# Side-chain replacements in a minibinder against UPF0102 protein NAG76_16265

An isoleucine on a β-strand, surrounded in the starting complex by aromatic rings from the binder, distinguished the site examined on UPF0102 protein NAG76_16265 from Paenibacillaceae. A 71-residue minibinder against this site was varied by a script, each design being made from, and compared with, the best one so far, termed the parent sequence. All structures and binding effects described here were predicted by computation, and none was measured in the laboratory.

Target sequence: MTLNRKQLGAEGEERASLYLQEQGYIIVQRNWRCSSGEIDIIASKDNQLVFVEVRTRTVYAQGAGVNRYGSVLEAITPRKQMQLRRLAEIYLYQSKLRNISLSFDVVLVERSGEHYTLNHIKHAF

Starting binder sequence: NNNESSESSRKAYQKMPLDFFVALINYKSKGGDEEARKELIKVLKELLKKYKDHISPANRKYFEKLLKDLQ

Computed backbone of the complex, before any changes:
Amino acid sequence: MTLNRKQLGAEGEERASLYLQEQGYIIVQRNWRCSSGEIDIIASKDNQLVFVEVRTRTVYAQGAGVNRYGSVLEAITPRKQMQLRRLAEIYLYQSKLRNISLSFDVVLVERSGEHYTLNHIKHAF
Amino acid sequence: NNNESSESSRKAYQKMPLDFFVALINYKSKGGDEEARKELIKVLKELLKKYKDHISPANRKYFEKLLKDLQ
């Protein structure tokens, strides 16, 4: 079976959702959209609302298996970070939520052959 | 209209996790107020009964413990 780029991204998001649920998060909404953009996953745990950006990529054999958390965070530019914070404000307003503890997280989904590895970076920005 | 009825059912299902979060925050912000407690219990029971197949094992365990502690 051949996966295109859209199918790979959708598989990554589904795996991120399942992973978060296994870690005790409640998935509040997926692919929330407004005129200003989209949030991949909105989840909650304890009293905290968590806005999650999912990044899916294929990892080729590079010999080292290098952890690239820093490179993932650099790819989420200051402009993207500000956009996600603004989207979260719109979501909170529409949901009539105030004074809520927030977190902006990244879930990195890496495919290597037929295996997936997930890394959850809490409070990524 | 039949389309609106079907769409309303799907929207109500998708809204339950937010309803839970709102009920939980309201309960905690009001210091365990009786009406807020009853509303949280109601939402938990609906989640556990009506949406059983959509709840992960970890979330089910959490909801069950919370419901037990509230009663």

That isoleucine, target Ile26, met Phe20 from the binder's first helix and Asn59, Tyr62 and Phe63 from its third. Binder Pro17 and Leu18 rested on target Val28, while binder Phe21 lay among target Ser44, Asn47, Gln48, Leu49, Leu97 and Ile100.

## 1. Q14Y/A58V/K65R

Predicted binding after Q14Y/A58V/K65R deteriorated sharply. In the parent sequence, binder Gln14 in the first helix had only grazed target Val28. In the third helix, Ala58 had brushed target Gln21 and Glu22, and Lys65 had made no lasting contact. The variant could not be placed reliably on the target, a result these marginal contacts did not explain.

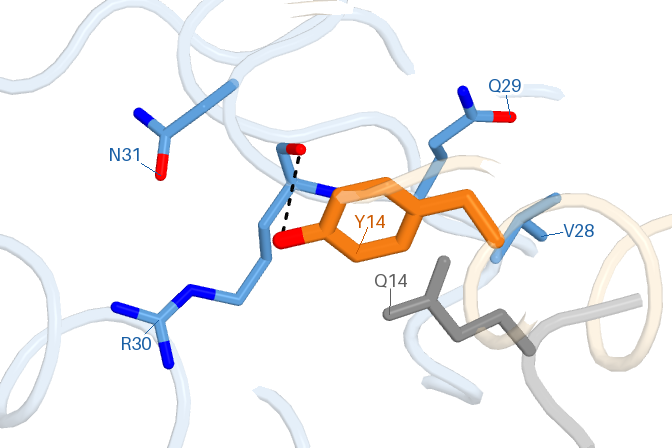
Binder replacement Q14Y is shown with the old side chain in gray, the new one in orange, and target Val28, Gln29, Arg30 and Asn31 in blue. Throughout, dashed lines are the polar contacts of just the one model drawn; the description keeps to bonds found in a majority of the models.

## 2. P17Q/N59M

By the model's reckoning, the P17Q/N59M variant was a far weaker binder than the parent sequence. Binder Pro17 had rested on target Val28, and Asn59 had hydrogen-bonded to the backbone of target Tyr25. A methionine side chain cannot reproduce that amide's bond, which may have contributed, but no dependable complex emerged to show this.

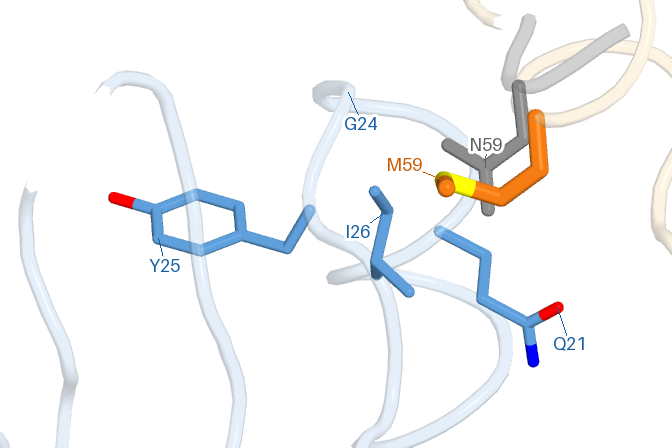
N59M is shown near target Gln21, Gly24, Tyr25 and Ile26, with the variant laid onto the parent's pose.

## 3. Q14Y/L24K/I25Q

For Q14Y/L24K/I25Q, computed binding fell steeply relative to the parent sequence. Along the binder's first helix, Gln14 and Leu24 had skimmed target Val28 and Asp46, respectively, and Ile25 had lain against target Asn47. Although a lysine near an aspartate might seem attractive, the binding geometry became uncertain, and no single replacement could be blamed.

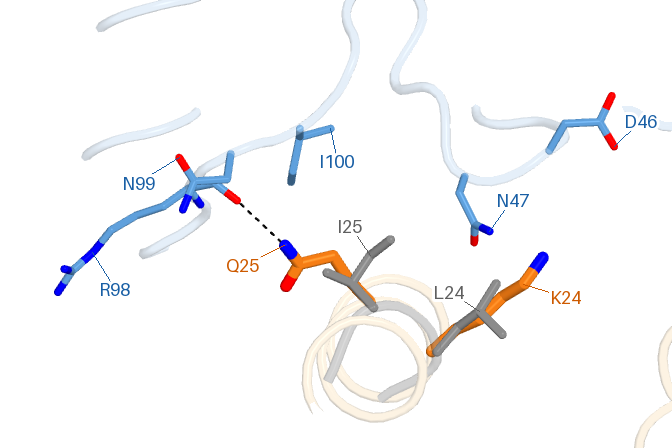
I25Q and L24K are shown with target Asp46, Asn47 and Arg98 to Ile100.

## 4. F20L/I25V/K28Q

Modelled binding after F20L/I25V/K28Q was much poorer. Binder Phe20 had covered target Ile26, while Ile25 had leaned on target Asn47 and Lys28 had hydrogen-bonded to it. Shortening all three side chains may have withdrawn too much of the first helix's contact surface, although no reliable arrangement was obtained for inspection.

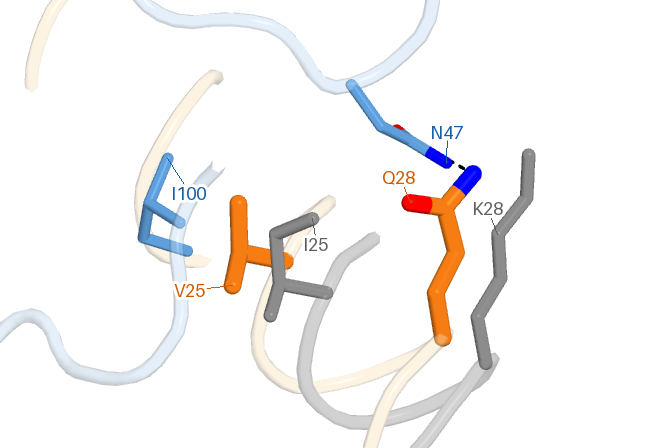
K28Q and I25V are shown beside target Asn47 and Ile100.

## 5. P17F/L18V/F63I

The model rated P17F/L18V/F63I a far weaker binder than the parent sequence, which thus remained the starting design. Binder Pro17 and Leu18 had covered target Val28, and Phe63 had met target Ile26. The variant found no convincing placement even though every new residue was hydrophobic, suggesting that shape also mattered along this strand.

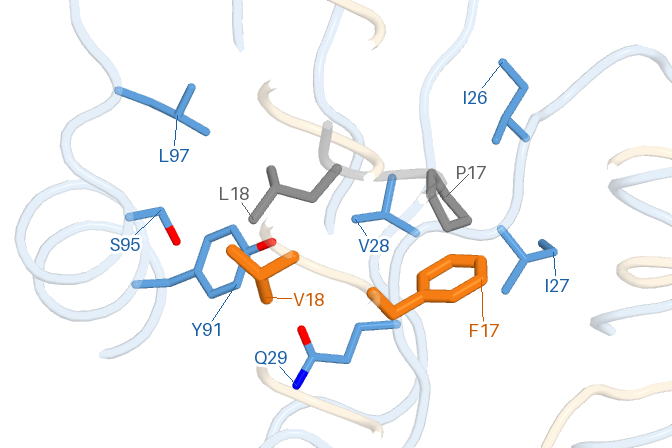
L18V and P17F are shown with target Ile26 to Gln29, Tyr91, Ser95 and Leu97.

## 6. V22I/E35S

With V22I/E35S, predicted binding improved greatly over the parent sequence, and both replacements were carried forward. In the first helix, binder Val22 had scarcely reached target Leu97, whereas the slightly longer Ile22 packed against it. Binder Pro17 also gained contact with target Ile27. Position 35, in the second helix, held no stable contact before or after. Better hydrophobic packing was the likelier explanation, but the two replacements were not tested separately.

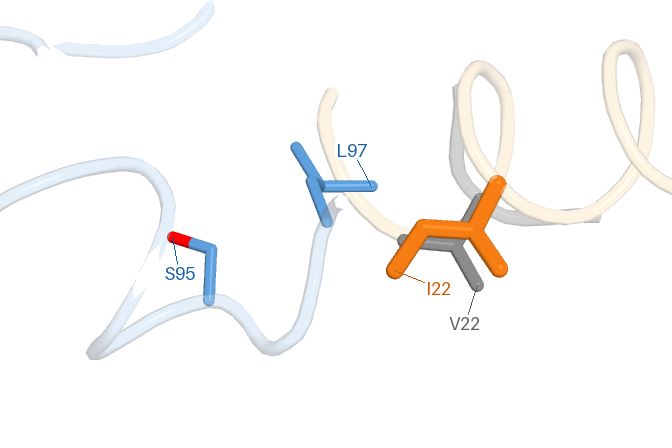
V22I is shown beside target Ser95 and Leu97.

## 7. Q14Y/P17G/I25Q

Computed binding after Q14Y/P17G/I25Q improved, and this design became the parent sequence. Where binder Gln14 had grazed target Val28, Tyr14 spread across target Ile27, Val28 and Arg30, a surface plausibly suited to a broad ring. Gly17 kept only a light touch on the strand that proline had covered, and Gln25 sat more loosely by target Asn47 than isoleucine had.

Elsewhere, binder Arg10 formed a salt bridge with target Glu14, though close to the like charge of target Arg30, and binder Ser56 hydrogen-bonded to the backbone of target Gln21. Q14Y and I25Q had both appeared in design 3, so their fate apparently depended on the surrounding sequence.

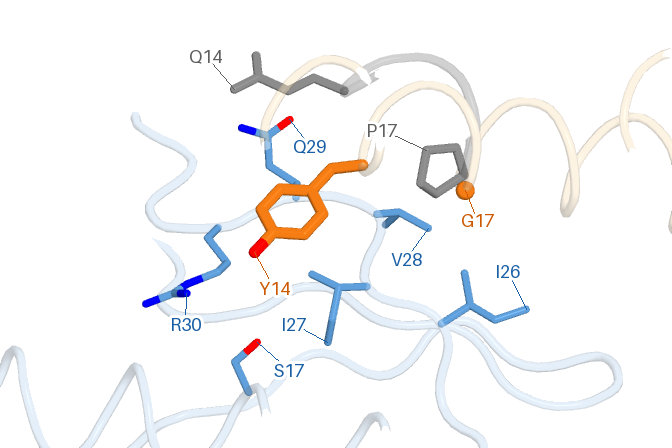
Q14Y and P17G are shown with target Ser17 and Ile26 to Arg30.

## 8. L18A/Q25N

The L18A/Q25N variant was expected to bind more weakly than the parent sequence. Binder Ala18 still met target Val28, while Asn25 reached target Leu97 and Ile100 and hydrogen-bonded to the backbone of target Arg98. Binder Tyr62 gained packing on target Ile26, and Tyr14 gained a hydrogen bond to target Ser17 but left Val28. Binder Lys28 lost its bond to target Asn47. The gains seemingly failed to offset these losses and the smaller hydrophobic surface of alanine.

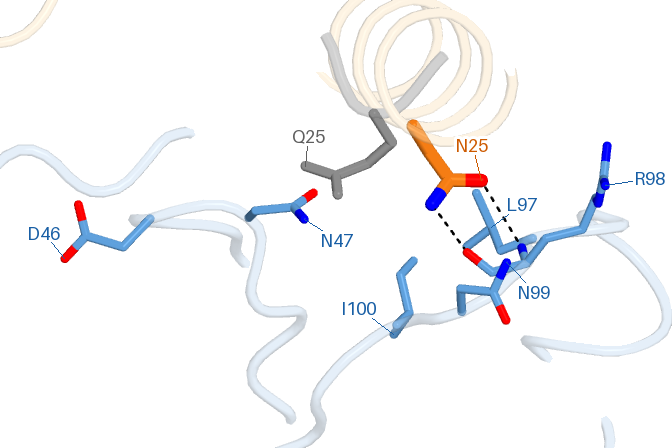
Q25N is shown with target Asp46, Asn47 and Leu97 to Ile100.

## 9. Y14E/P57E

For Y14E/P57E, modelled binding dropped far below that of the parent sequence. The binder's new Glu14 still touched target Ile27 and Arg30 but no longer Val28, and the salt bridge between binder Arg10 and the target's own Glu14 disappeared. A carboxylate probably covered the hydrophobic strand less well than a ring. Binder position 57 made no lasting contact either way, though removing its proline could have affected the third helix.

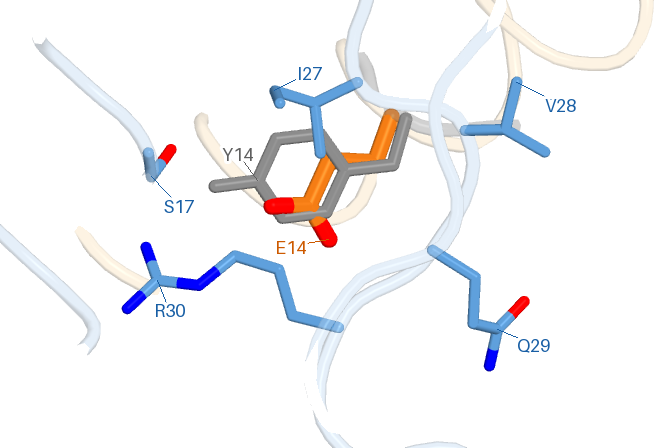
Y14E is shown with target Ser17 and Ile27 to Arg30.

## 10. Y14K/F21Y/Q25L

Predicted binding after Y14K/F21Y/Q25L deteriorated severely. The binder lost the Tyr14 ring that had covered the target strand, exchanged the lightly engaged Gln25 for leucine, and gained a hydroxyl on the ring that had lain against target Leu49 and Ile100. Burying an unpaired hydroxyl is costly, but without a trustworthy complex this remained only one possible cause.

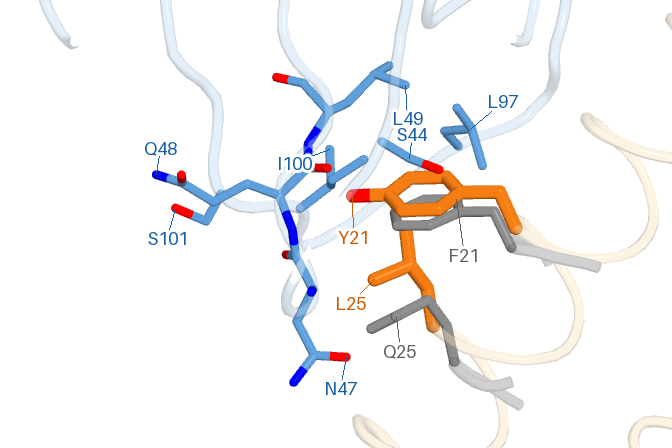
F21Y and Q25L are shown with target residues including Ser44, Asn47, Leu49, Leu97 and Ile100.

## 11. Y14L/K15I/F63M

By the model's estimate, Y14L/K15I/F63M was a much weaker binder than the parent sequence. Binder Tyr14 and Phe63 had together covered the target strand from Ile26 to Arg30, whereas Lys15 had merely brushed target Val28. The variant had no well-defined position on the target, perhaps because both aromatic rings were removed at once.

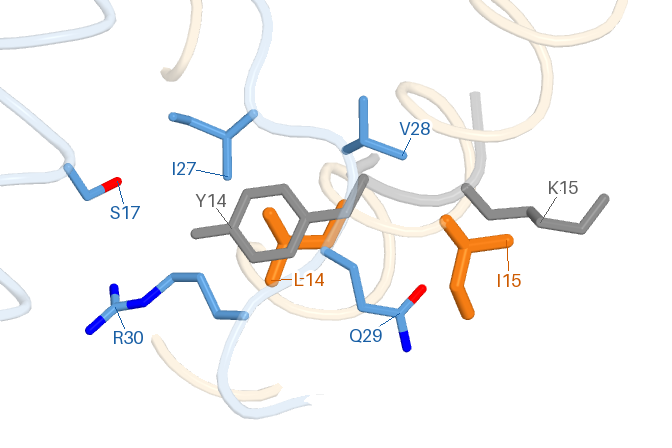
Y14L and K15I are shown near target Ser17 and Ile27 to Arg30.

## 12. F21M/K28H

With F21M/K28H, computed binding declined relative to the parent sequence. Binder Met21 retained target Ser44 and Leu49 and reached Leu97, but gave up phenylalanine's contacts with Asn47, Gln48 and Ile100. Binder His28 made no stable contact in place of lysine's hydrogen bond to target Asn47. The combined retreat from this part of the target may have caused the decline.

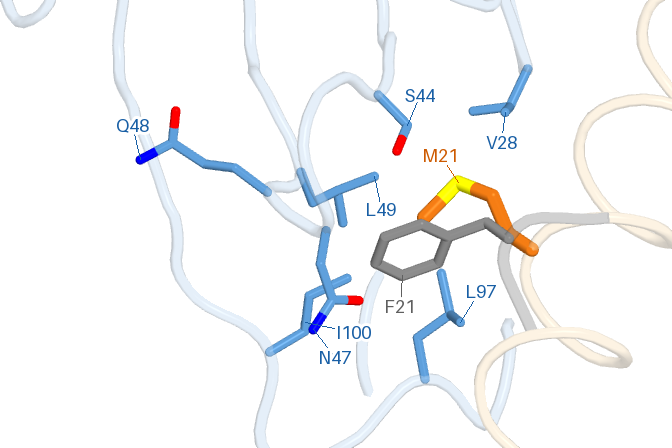
F21M is shown among target residues including Ser44, Asn47, Leu49, Leu97 and Ile100.

## 13. F21I/S56H

Modelled binding after F21I/S56H remained comparable, and the parent sequence was retained. The smaller Ile21 met only target Ile26 and Ser44. In a binder loop, His56 packed against target Gln21 and Glu22, exchanging serine's bond to the Gln21 backbone for one to Glu22.

Binder Leu18 gained target Ser95 and Leu97, and Gln25 bonded to the backbone of target Arg98, while Lys28 lost its bond to target Asn47 and Asn59 its packing on target Gly24. The new contacts may have compensated for the missing ring.

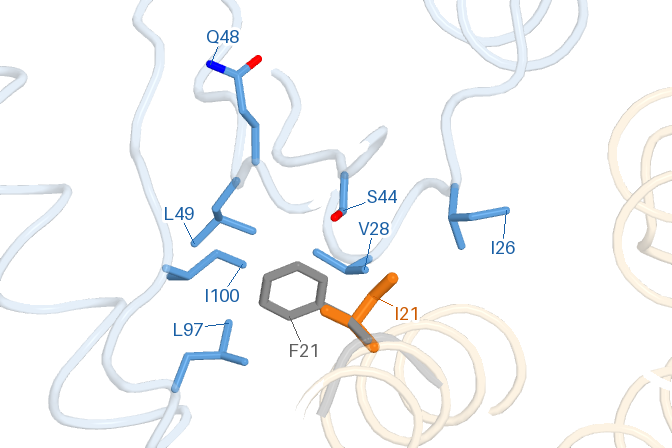
F21I is shown with target residues including Ile26, Val28, Ser44 and Leu49.

## 14. R10K/K28Y/E46Q

The model judged R10K/K28Y/E46Q about as good a binder as the parent sequence, which was kept. Binder Lys10 preserved both the salt bridge to target Glu14 and the proximity to target Arg30, suggesting that either positive side chain could serve. Tyr28 traded the hydrogen bond to target Asn47 for packing against it, and position 46 in the binder's second helix stayed out of contact.

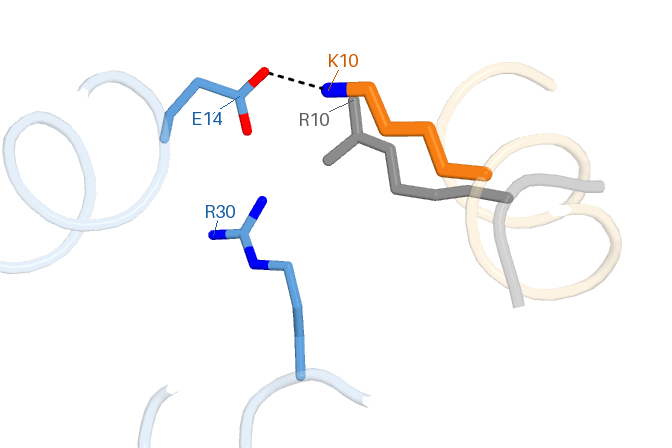
R10K is shown with target Glu14 and Arg30.

## 15. K15W/F21Y/Q25H

For K15W/F21Y/Q25H, predicted binding was far poorer than for the parent sequence. Binder Lys15 had only skirted target Val28, and Gln25 target Asp46 and Asn47, whereas Phe21 had been closely surrounded. No credible complex was obtained. Tyrosine at binder position 21 again came under suspicion, although the new rings at 15 and 25 could also have interfered.

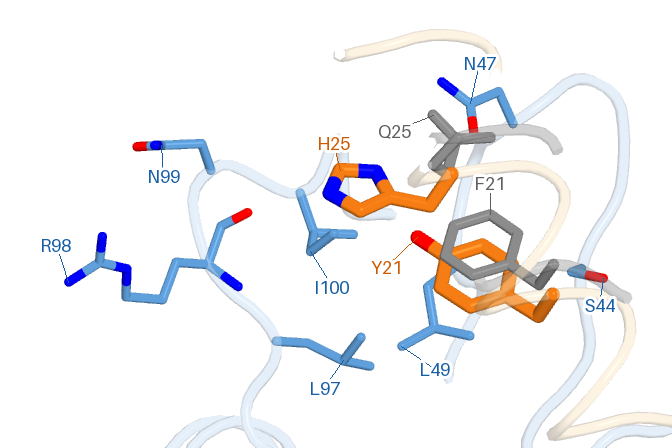
F21Y and Q25H are shown with target Ser44, Asn47, Leu49 and Leu97 to Ile100.

## 16. G17L/L18V/F21Y

Computed binding after G17L/L18V/F21Y worsened greatly. Binder Gly17 had lain lightly over target Ile26 to Val28, Leu18 against target Val28, and Phe21 against target Leu49 and its neighbours. The variant's placement was unreliable, so crowding by leucine, poorer packing by valine and burial of the tyrosine hydroxyl all remained conjectures.

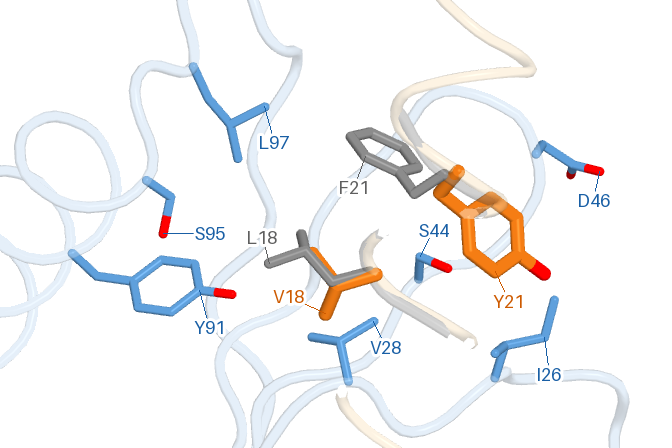
F21Y and L18V are shown near target residues including Ile26, Val28, Ser44 and Leu97, with the variant laid onto the parent's pose.

## 17. N26D/D33E/A58V

By the model's reckoning, N26D/D33E/A58V was a stronger binder than the parent sequence, and it took over that role. Binder positions 26, in the first helix, and 33, in a loop, made no persistent contact before or after. Val58, like alanine, only grazed target Gln21, Glu22 and Gly24. These contacts did not account for the gain.

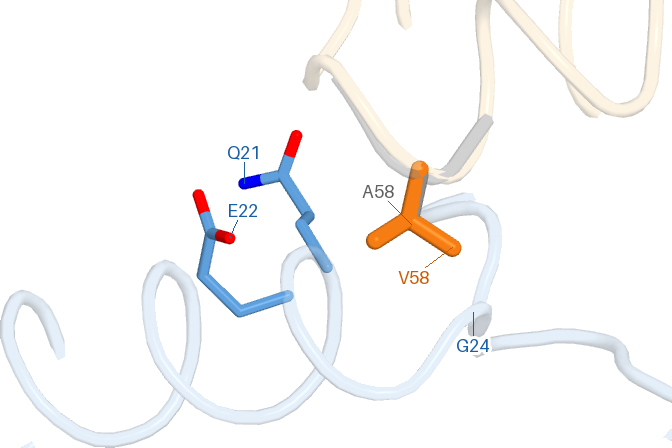
A58V is shown beside target Gln21, Glu22 and Gly24.

## 18. Y14K/F21Y/V58A

With Y14K/F21Y/V58A, modelled binding fell sharply relative to the parent sequence. Binder Val58 had been peripheral, but Tyr14 had covered target Ile27, Val28 and Arg30, and Phe21 had occupied the patch around target Leu49, Leu97 and Ile100. Altering both rings probably explained why no reliable complex was found.

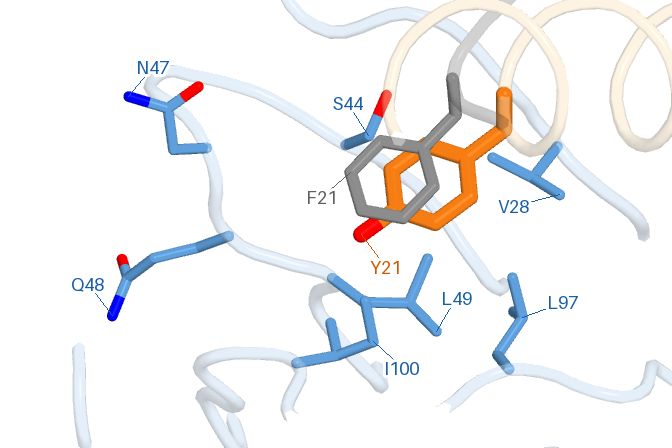
F21Y is shown among target Val28, Ser44, Asn47 to Leu49, Leu97 and Ile100.

## The resulting design and the preferences of the site

Design 17 was the best overall and was predicted to bind far better than the starting design, with a confidently modelled interface. It carried Q14Y/P17G/V22I/I25Q/N26D/D33E/E35S/A58V.

Final binder sequence: NNNESSESSRKAYYKMGLDFFIALQDYKSKGGEESARKELIKVLKELLKKYKDHISPVNRKYFEKLLKDLQ

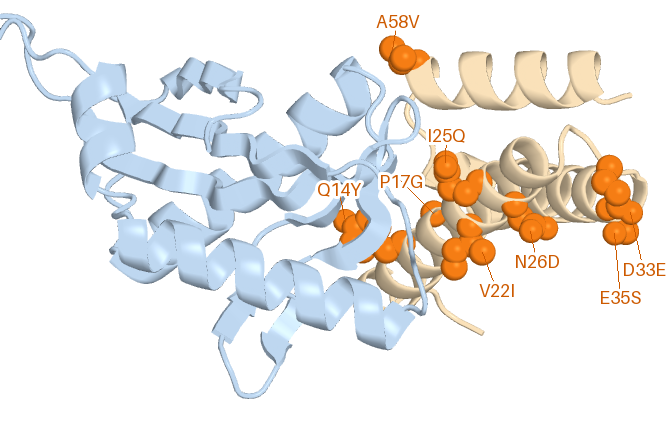
The whole final complex is shown with the target in pale blue, the binder in pale orange, and side chains that differ from the start as orange spheres.

The predictions favored aromatic and hydrophobic cover for the target strand, with binder Phe20 and Phe63 on target Ile26, Leu18 on target Val28, and Tyr14 across target Ile27, Val28 and Arg30. They also favored phenylalanine at binder position 21, against target Leu49 and Ile100, and isoleucine at 22, reaching target Leu97.

Around this core, the favored contacts were polar: a positive side chain at binder position 10 for target Glu14, Ser56 and Asn59 for the backbone of target Gln21 and Tyr25, and Gln25 and Lys28 for target Asn47. This rim allowed some latitude, since designs containing binder Lys10 and Tyr28, or His56 alongside Ile21, held level.

The predictions disfavored every design with tyrosine at binder position 21, a smaller residue at 18, or a non-aromatic substitute for Tyr14, Phe20 or Phe63. Those replacements always came with others, so their individual costs remained uncertain. On balance, the predictions favored keeping the fitted hydrophobic side chains intact and varying the residues around them.